Client: The target is a hydroxyisourate hydrolase from Pseudonocardia: MPLTVEVVDLTHGRPASDVRVGLECSDGSVWTAVAAATTDESGRIDDWGGADGHDRDLRLVIDARRYFAAQGLLSSQADITIAVGPTSPWLVRHVPVLLAPFGYSTYTGLSS

The starting design is an 84-residue minibinder: MSRKPREVEIKIEAYIDGGEESRVEFHSYVRGGSYEEIIRSLKYSYNYYAYQAERNEELREAFRQFARELRKAILELEEELEEQ

Folding the sequences together gives this model.
Amino acid sequence: MPLTVEVVDLTHGRPASDVRVGLECSDGSVWTAVAAATTDESGRIDDWGGADGHDRDLRLVIDARRYFAAQGLLSSQADITIAVGPTSPWLVRHVPVLLAPFGYSTYTGLSS
Amino acid sequence: MSRKPREVEIKIEAYIDGGEESRVEFHSYVRGGSYEEIIRSLKYSYNYYAYQAERNEELREAFRQFARELRKAILELEEELEEQ
């Protein structure tokens, strides 16, 4: 199952399209970029070109600043990073990200 | 005069359907901006999770738990704003 990301623009109550999201992988000491994508018109990414293996230690890097700046809004300077650890290969990995200019919220579900 | 920085972080783990092996980790982080902007952002998050709780039976109680934490943070910030 692919890693899926859904980004919602809380300020405008709509999907956050054209959000740049990097996918990074760790070997235990260094984070390396292994893919990048942008959200579609529904605020989703579900194709990482195969870089989103279930046995990898991954993180998402979300460029919220670029998204809000394109709308003429001030926002936090920091990228948002969200850890996505290894999972069983049959488990669904869905990462909702709820954006506001000065913050975010997210949740990651774990089913045993 | 510049707005005073405010940082709010809420991180909780909630169990799904009373199952001890299934959990949801919630994380909300807000920093910078005015108190009003931060409070508004948290209120949008609260409304989202409260809305989702009525539409997702599996995660209902977990969403309600996180919504309660967001509401606590909102009330605390509103009190701080009134004290300025």
């Amino acid at each position: 199952m692919p890693l899926t990301v859904e980004v919602v623009d809380l300020t405008h109550g709509r999907p956050a399209s054209d959000v740049r999201v990097g996918l990074e992988c760790s070997d235990g000491s260094v984070w390396t970029a292994v893919a990048a994508a942008t959200t579609d018109e529904s605020g989703r990414i579900d194709d990482w070109g195969g870089a989103d293996g279930h046995d990898r230690d991954l993180r998402l890097v979300i460029d919220a600043r670029r998204y809000f700046a394109a709308q003429g809004l001030l926002s936090s300077q920091a990228d948002i990073t969200i850890a996505v650890g290894p999972t069983s290969p049959w488990l669904v990995r869905h990462v909702p990200v709820l954006l506001a200019p000065f913050g975010y919220s997210t949740y990651t579900g774990l089913s045993s | 005069m510049s707005r005073k920085p405010r940082e709010v972080e809420i991180k909780i783990e909630a169990y799904i359907d009373g199952g001890e092996e299934s959990r949801v980790e919630f994380h909300s982080y807000v920093r910078g901006g005015s108190y009003e902007e931060i409070i508004r952002s948290l209120k949008y998050s609260y409304n989202y999770y409260a809305y989702q709780a009525e539409r997702n039976e599996e995660l209902r109680e977990a969403f309600r738990q996180f919504a309660r934490e967001l509401r606590k943070a909102i009330l605390e910030l509103e009190e701080e704003l009134e004290e300025q």

Where do they meet?

Consultant: The binder's second strand pairs with the target's F102 to L110 stretch through backbone hydrogen bonds. Its first helix covers target L10, T11 and L98, while binder V24, F26, Y49 and F63 gather around target Y107. All structures and binding changes here are computed, not measured. Each variant is compared with the template, the best design so far.

Client: Is E37->D an upgrade?

Consultant: No, more of a predicted sidegrade, so the template stays. This first-helix residue lies against target F102 either way, suggesting that a shorter acid reaches far enough.

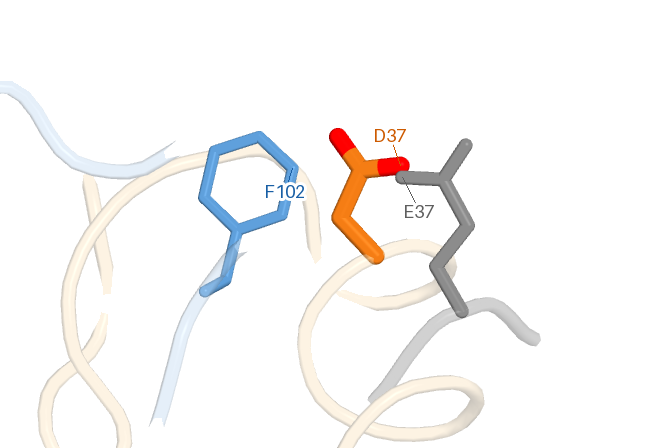
E37->D beside target F102, with the old side chain gray, the new one orange and target residues blue. Dashes in these pictures mark polar contacts in a single prediction; only those that persist from model to model count as bonds in the text.

Client: Would I16->M/Y29->H/Y48->Q hurt how the binder sticks?

Consultant: Yes, it's predicted to hurt. Loop residue M16 only grazes target L110, and H29 keeps the strand's hold on target Y104. Helix residue Q48 touches target L10 as well as L98, while binder Y44 loses target T11. A polar amide may suit those leucines poorly, but no mutation is isolated.

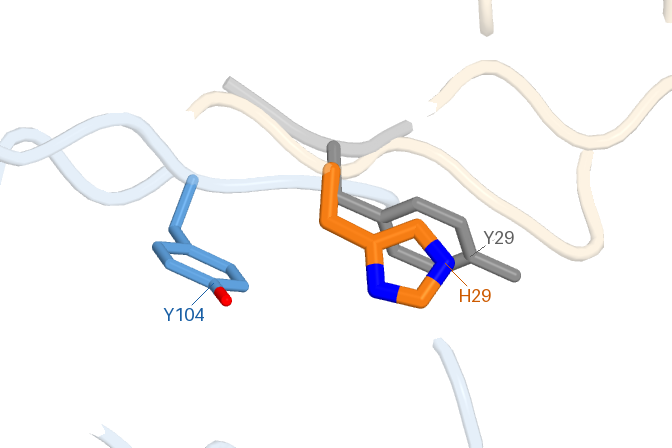
Y29->H beside target Y104.

Client: Is the E37->V/Y44->A variant predicted to bind less well than the template?

Consultant: No, comparable binding is expected. V37 still meets target F102, and A44 keeps target L10 while giving up T11. Binder S28 moves its hydrogen bond from target Y104 to S105, and binder V30 leaves target F102. Neither the acid nor the large ring seems essential.

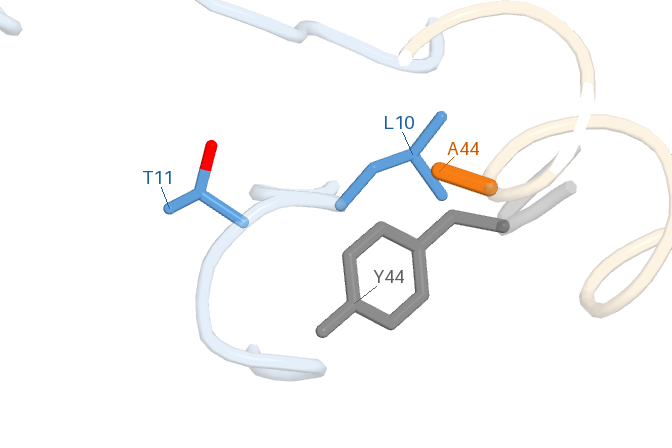
Y44->A with target L10 and T11.

Client: Is F26->Y/E37->R bad news?

Consultant: Yes, very bad news in the prediction. The model cannot place the binder reliably, so there are no new contacts to read. F26 normally sits against target Y107, and E37 against target F102. An added hydroxyl might be hard to bury, but the charge reversal could also be responsible.

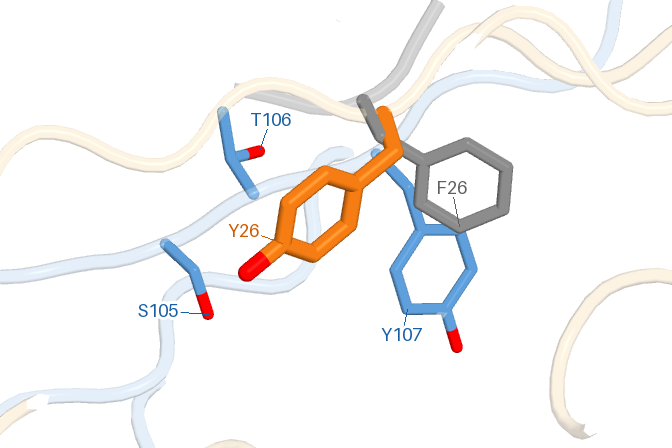
F26->Y with target S105, T106 and Y107.

Client: Is E21->M/R23->F an upgrade?

Consultant: No, a predicted sidegrade. The binder's loop loses its hydrogen bond to target S112, and binder S28 again switches to target S105. F23 keeps the backbone bond to target L110, which needs no particular side chain.

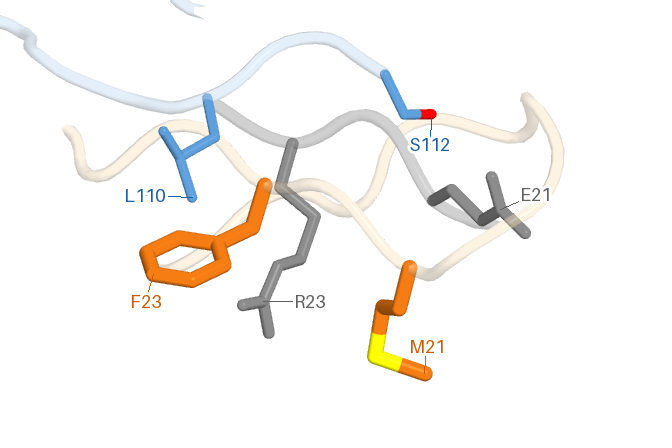
R23->F and E21->M with target L110 and S112.

Client: Would Y48->W hurt binding?

Consultant: No, it should help, according to the prediction, and this becomes the template. Where tyrosine touches only target L98, tryptophan spans target L10, L98 and Y107. This lone mutation earns the credit, probably because its broader ring covers more hydrophobic surface.

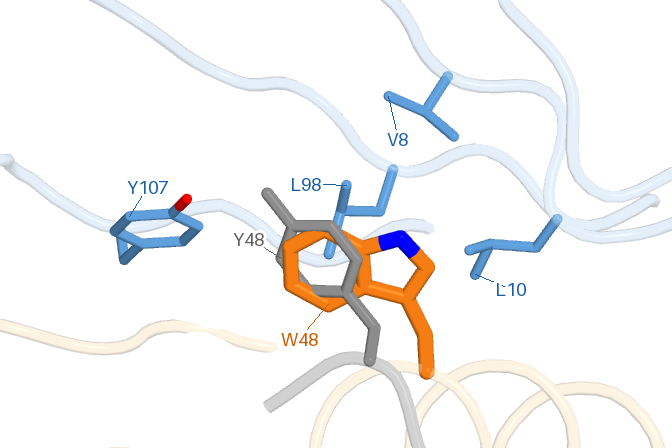
Y48->W among target V8, L10, L98 and Y107.

Client: Is E25->A/Y44->L expected to give weaker binding?

Consultant: No, better binding is predicted, and both mutations carry forward. A25 keeps the strand's backbone bond to target T108 and adds contact with L110, plausibly a better neighbor for a methyl than for an acid. Y44 reaches target L10, T11, A100 and P101 in the template, whereas L44 touches only L10. Either mutation could supply the gain.

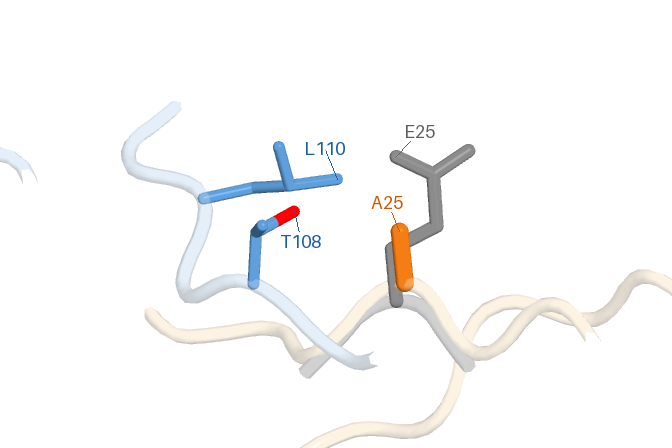
E25->A with target T108 and L110.

Client: Is E13->Q/V30->I/L59->E bad news?

Consultant: Yes, binding is predicted to weaken. I30 adds target F102 to its G103 contact, and loop residue E59 hydrogen bonds to target S111 and S112. But binder residues 13 and 25 leave target L110, binder R23 loses its backbone bond there, and binder V24 trades target Y107 for L110. The new contacts apparently don't repay that rearrangement.

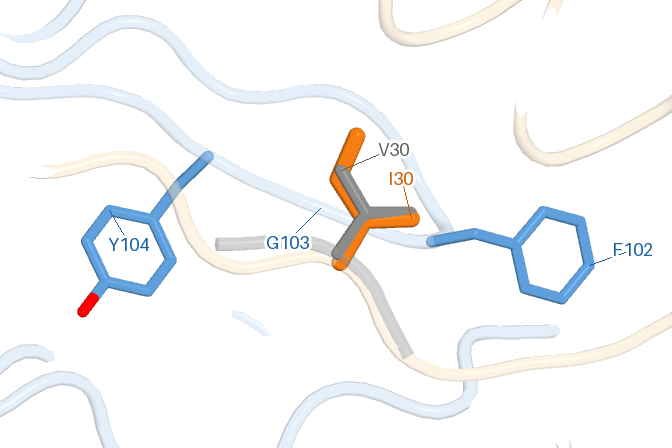
V30->I with target F102, G103 and Y104.

Client: Is R23->Q/A25->F an upgrade?

Consultant: No, a predicted downgrade. Both positions leave target L110 for W90, and binder E13 loses L110 too. The backbone bond to target T108 survives, but the one to L110 goes. Perhaps the bulky ring displaces the target's tail, though the glutamine may contribute.

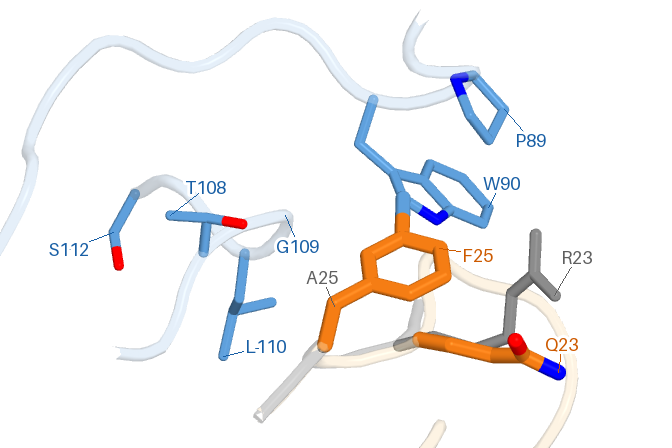
A25->F and R23->Q with target P89, W90, T108, G109, L110 and S112.

Client: Would G32->S/W48->Y/N56->D hurt binding?

Consultant: No, it's predicted to help, and this becomes the template. S32, on the pairing strand, rests against target F102, which glycine only brushes. Y48 holds target L10 and L98 but gives up Y107, and loop residue 56 stays off the interface. Serine may steady the strand, but nothing isolates it, and the result doesn't show that tyrosine beats tryptophan.

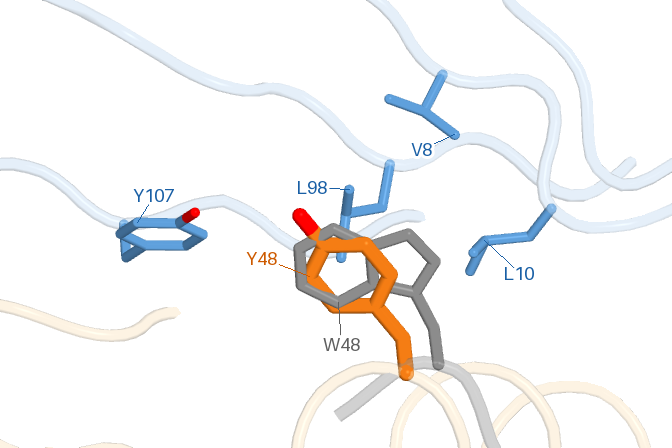
W48->Y among target V8, L10, L98 and Y107.

Client: Would the E13->P/F26->I variant be expected to bind less well?

Consultant: Yes, the model predicts much weaker binding. P13 loses target L110, and I26 only skims target Y107, which binder F66 now touches. Binder R23 and H27 lose backbone bonds to target L110 and S105. Proline lacks a backbone NH and may disrupt the binder's first strand, while isoleucine may fit poorly where the ring sat.

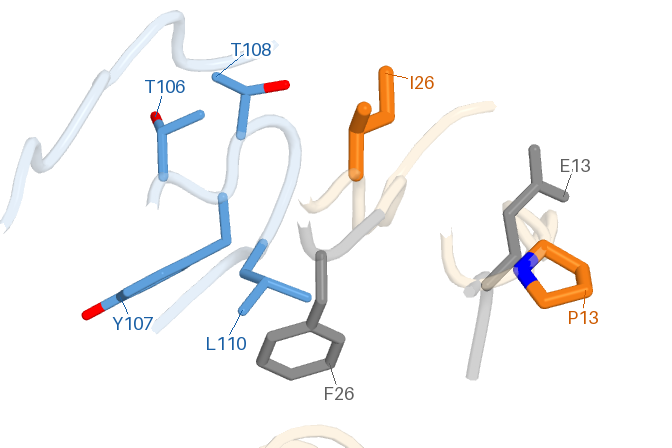
F26->I and E13->P with target T106, Y107, T108 and L110.

Client: Is E13->V/V30->A bad news?

Consultant: No, the prediction is good news, and both mutations join the template. V13 keeps the contact with target L110, now with a hydrophobic side chain that also suits a strand. A30 only grazes target F102 and G103, where valine lies against G103. Better chemistry at 13 or less crowding at 30 could explain it.

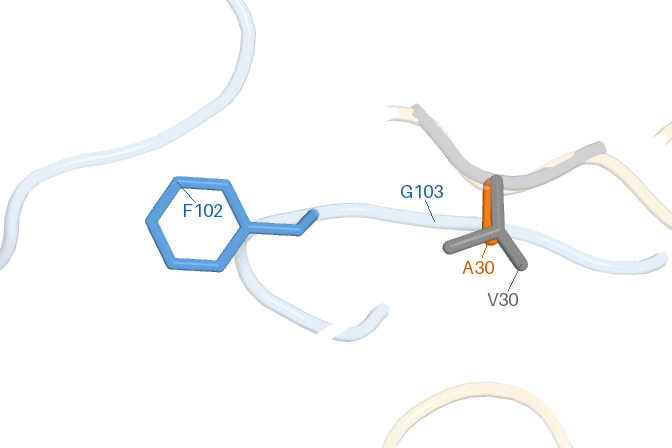
V30->A with target F102 and G103.

Client: Is R23->L/H27->D an upgrade?

Consultant: No, a predicted downgrade. L23 lies against target Y107 and T108 instead of bonding to L110. D27 hydrogen bonds to target S105 but loses the backbone pairing with T106, and binder S28 loses its bond to target S105. The strand seems to slip, perhaps because aspartate favors strands poorly.

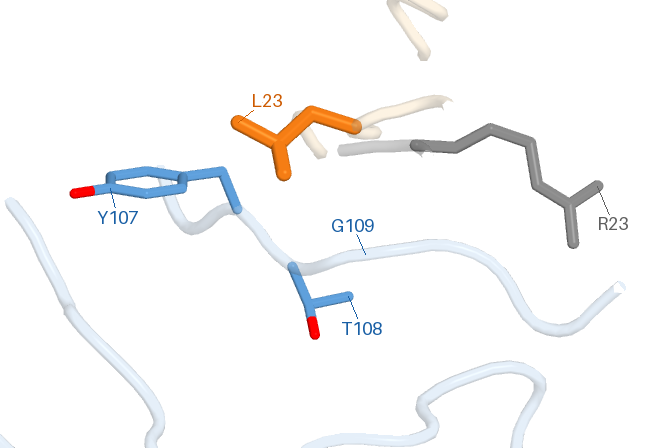
R23->L with target Y107, T108 and G109, the old binder laid onto the new pose.

Client: Would R23->K/F26->L/Y51->R hurt binding?

Consultant: No, likely no real effect in the prediction. K23 keeps arginine's backbone bond and side-chain contact with target L110, and L26 still meets target Y107. Helix position 51 stays clear of the target, and binder H27 gains contact with target Y104. Similar chemistry seems to preserve the fit.

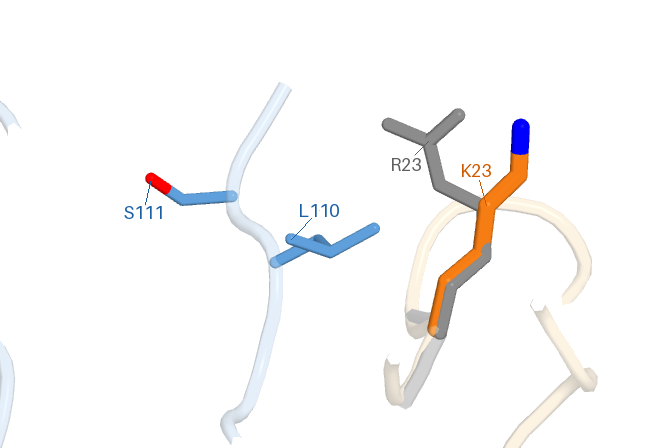
R23->K with target L110 and S111.

Client: Is L44->V/S45->R predicted to give weaker binding?

Consultant: Yes, the expected result is far weaker binding. V44 still touches target L10. On the same helix, S45 only brushes target L10 and S105, whereas R45 reaches G103 and Y104 and bonds to the Y104 backbone. Binder S28 loses its bond to target S105. Arginine may crowd the paired strands, or valine may weaken the helix.

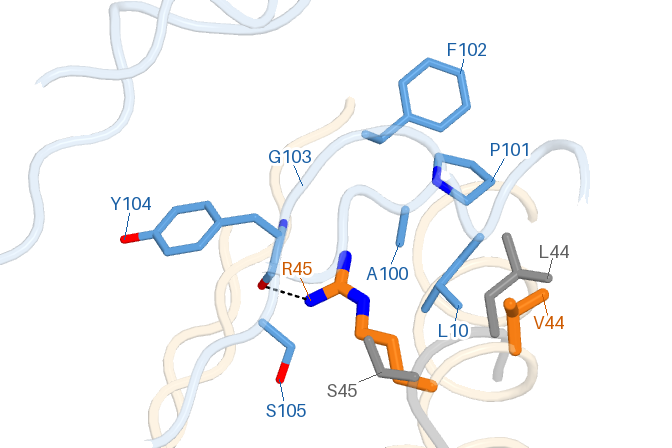
S45->R and L44->V with target L10 and A100 through S105.

Client: Is F26->L/Y29->T bad news?

Consultant: No, neither good nor bad in the prediction. L26 again meets target Y107, and T29 keeps both the backbone bond and the side-chain contact with target Y104. Neither position appears to require a ring.

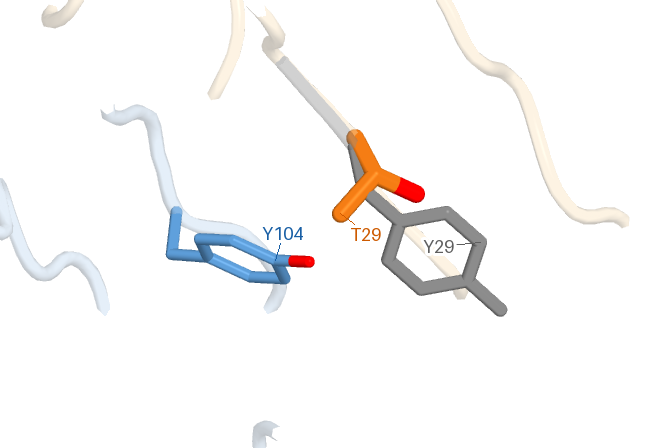
Y29->T beside target Y104.

Client: Is S28->V/L44->T an upgrade?

Consultant: No, a large predicted downgrade. V28 touches target S105 but has no hydroxyl to repeat serine's hydrogen bond. T44 still meets target L10, though it is more polar than leucine and less suited to a helix. Either could account for the drop.

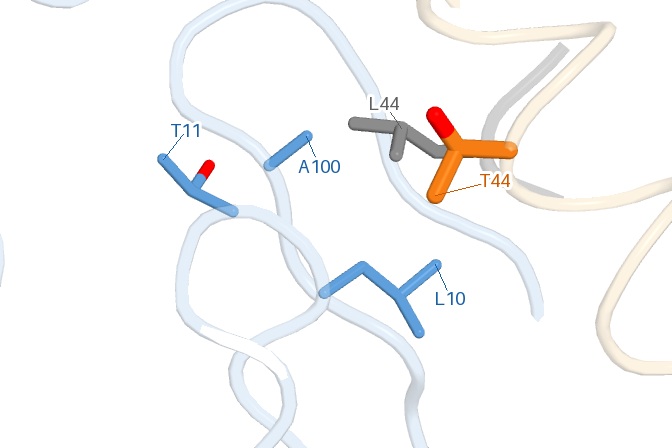
L44->T with target L10, T11 and A100.

Client: Would H27->Y hurt binding?

Consultant: No, little change is expected. Y27 keeps the backbone bonds to target S105 and T106 and adds contact with Y104 and T106. That brings no clear gain, suggesting the backbone does the main work here.

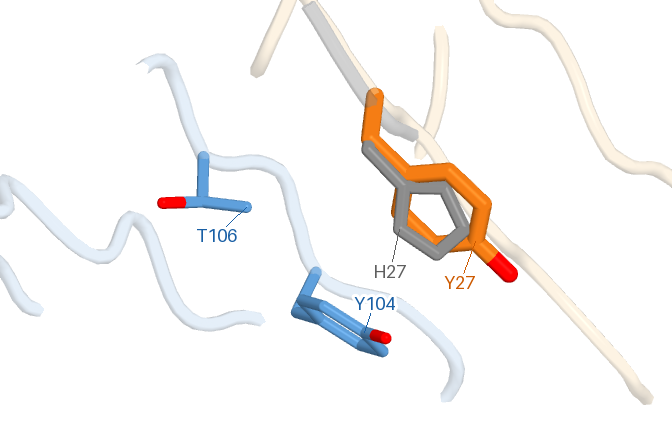
H27->Y with target Y104 and T106.

Client: Is the V24->P/L44->M variant expected to bind less well?

Consultant: Yes, much weaker binding is predicted. M44 keeps target L10, but P24 leaves target Y107 and only grazes T108. Binder F26 also loses target Y107, and binder R23 and A25 lose their hold on target L110. Proline distorting the pairing strand is the likelier cause, though it isn't isolated.

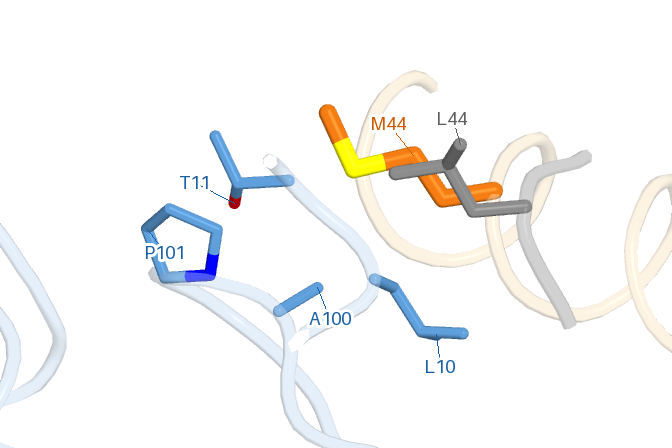
L44->M with target L10, T11, A100 and P101.

Client: Which design comes out best?

Consultant: The template that gains E13->V/V30->A: MSRKPREVEIKIVAYIDGGEESRVAFHSYARSGSYEEIIRSLKLSYNYYAYQAERDEELREAFRQFARELRKAILELEEELEEQ

Relative to the start, it carries E13->V/E25->A/V30->A/G32->S/Y44->L/N56->D, with position 48 back to tyrosine. It is predicted to bind far better, and its modelled interface is confident.

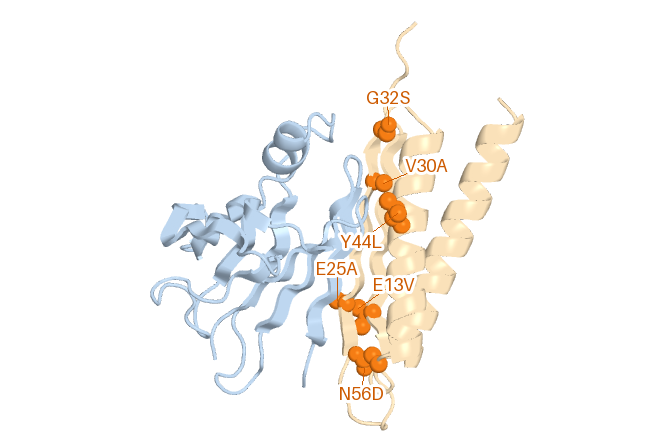
The final complex, target pale blue and binder pale orange, with side chains that differ from the start as orange spheres.

Client: So what does this target want from a binder?

Consultant: The predictions favor an intact edge strand, with binder positions 23, 25, 27, 29 and 31 pairing through their backbones with target L110, T108, T106, Y104 and F102. Side chains there have some freedom: lysine or phenylalanine at 23, tyrosine at 27 and threonine at 29 all appear in variants that hold level.

They also favor hydrophobic cover. Binder V24, Y49, F63 and phenylalanine or leucine at 26 meet target Y107. Binder L44 and an aromatic at 48 cover target L10 and L98, and small nonpolar residues at 13 and 25 flank target L110. The best design keeps binder S28 bonded to target S105 and has small residues at 30, 32 and 45.

What to avoid is less certain, since each predicted loss involves several mutations. The main suspects in the binder are proline at 13 or 24, bulk at 25 or 45, tyrosine or isoleucine at 26, aspartate at 27, valine at 28, valine or threonine at 44, and glutamine at 48. Above all, the predictions disfavor extra contacts that come at the cost of strand pairing.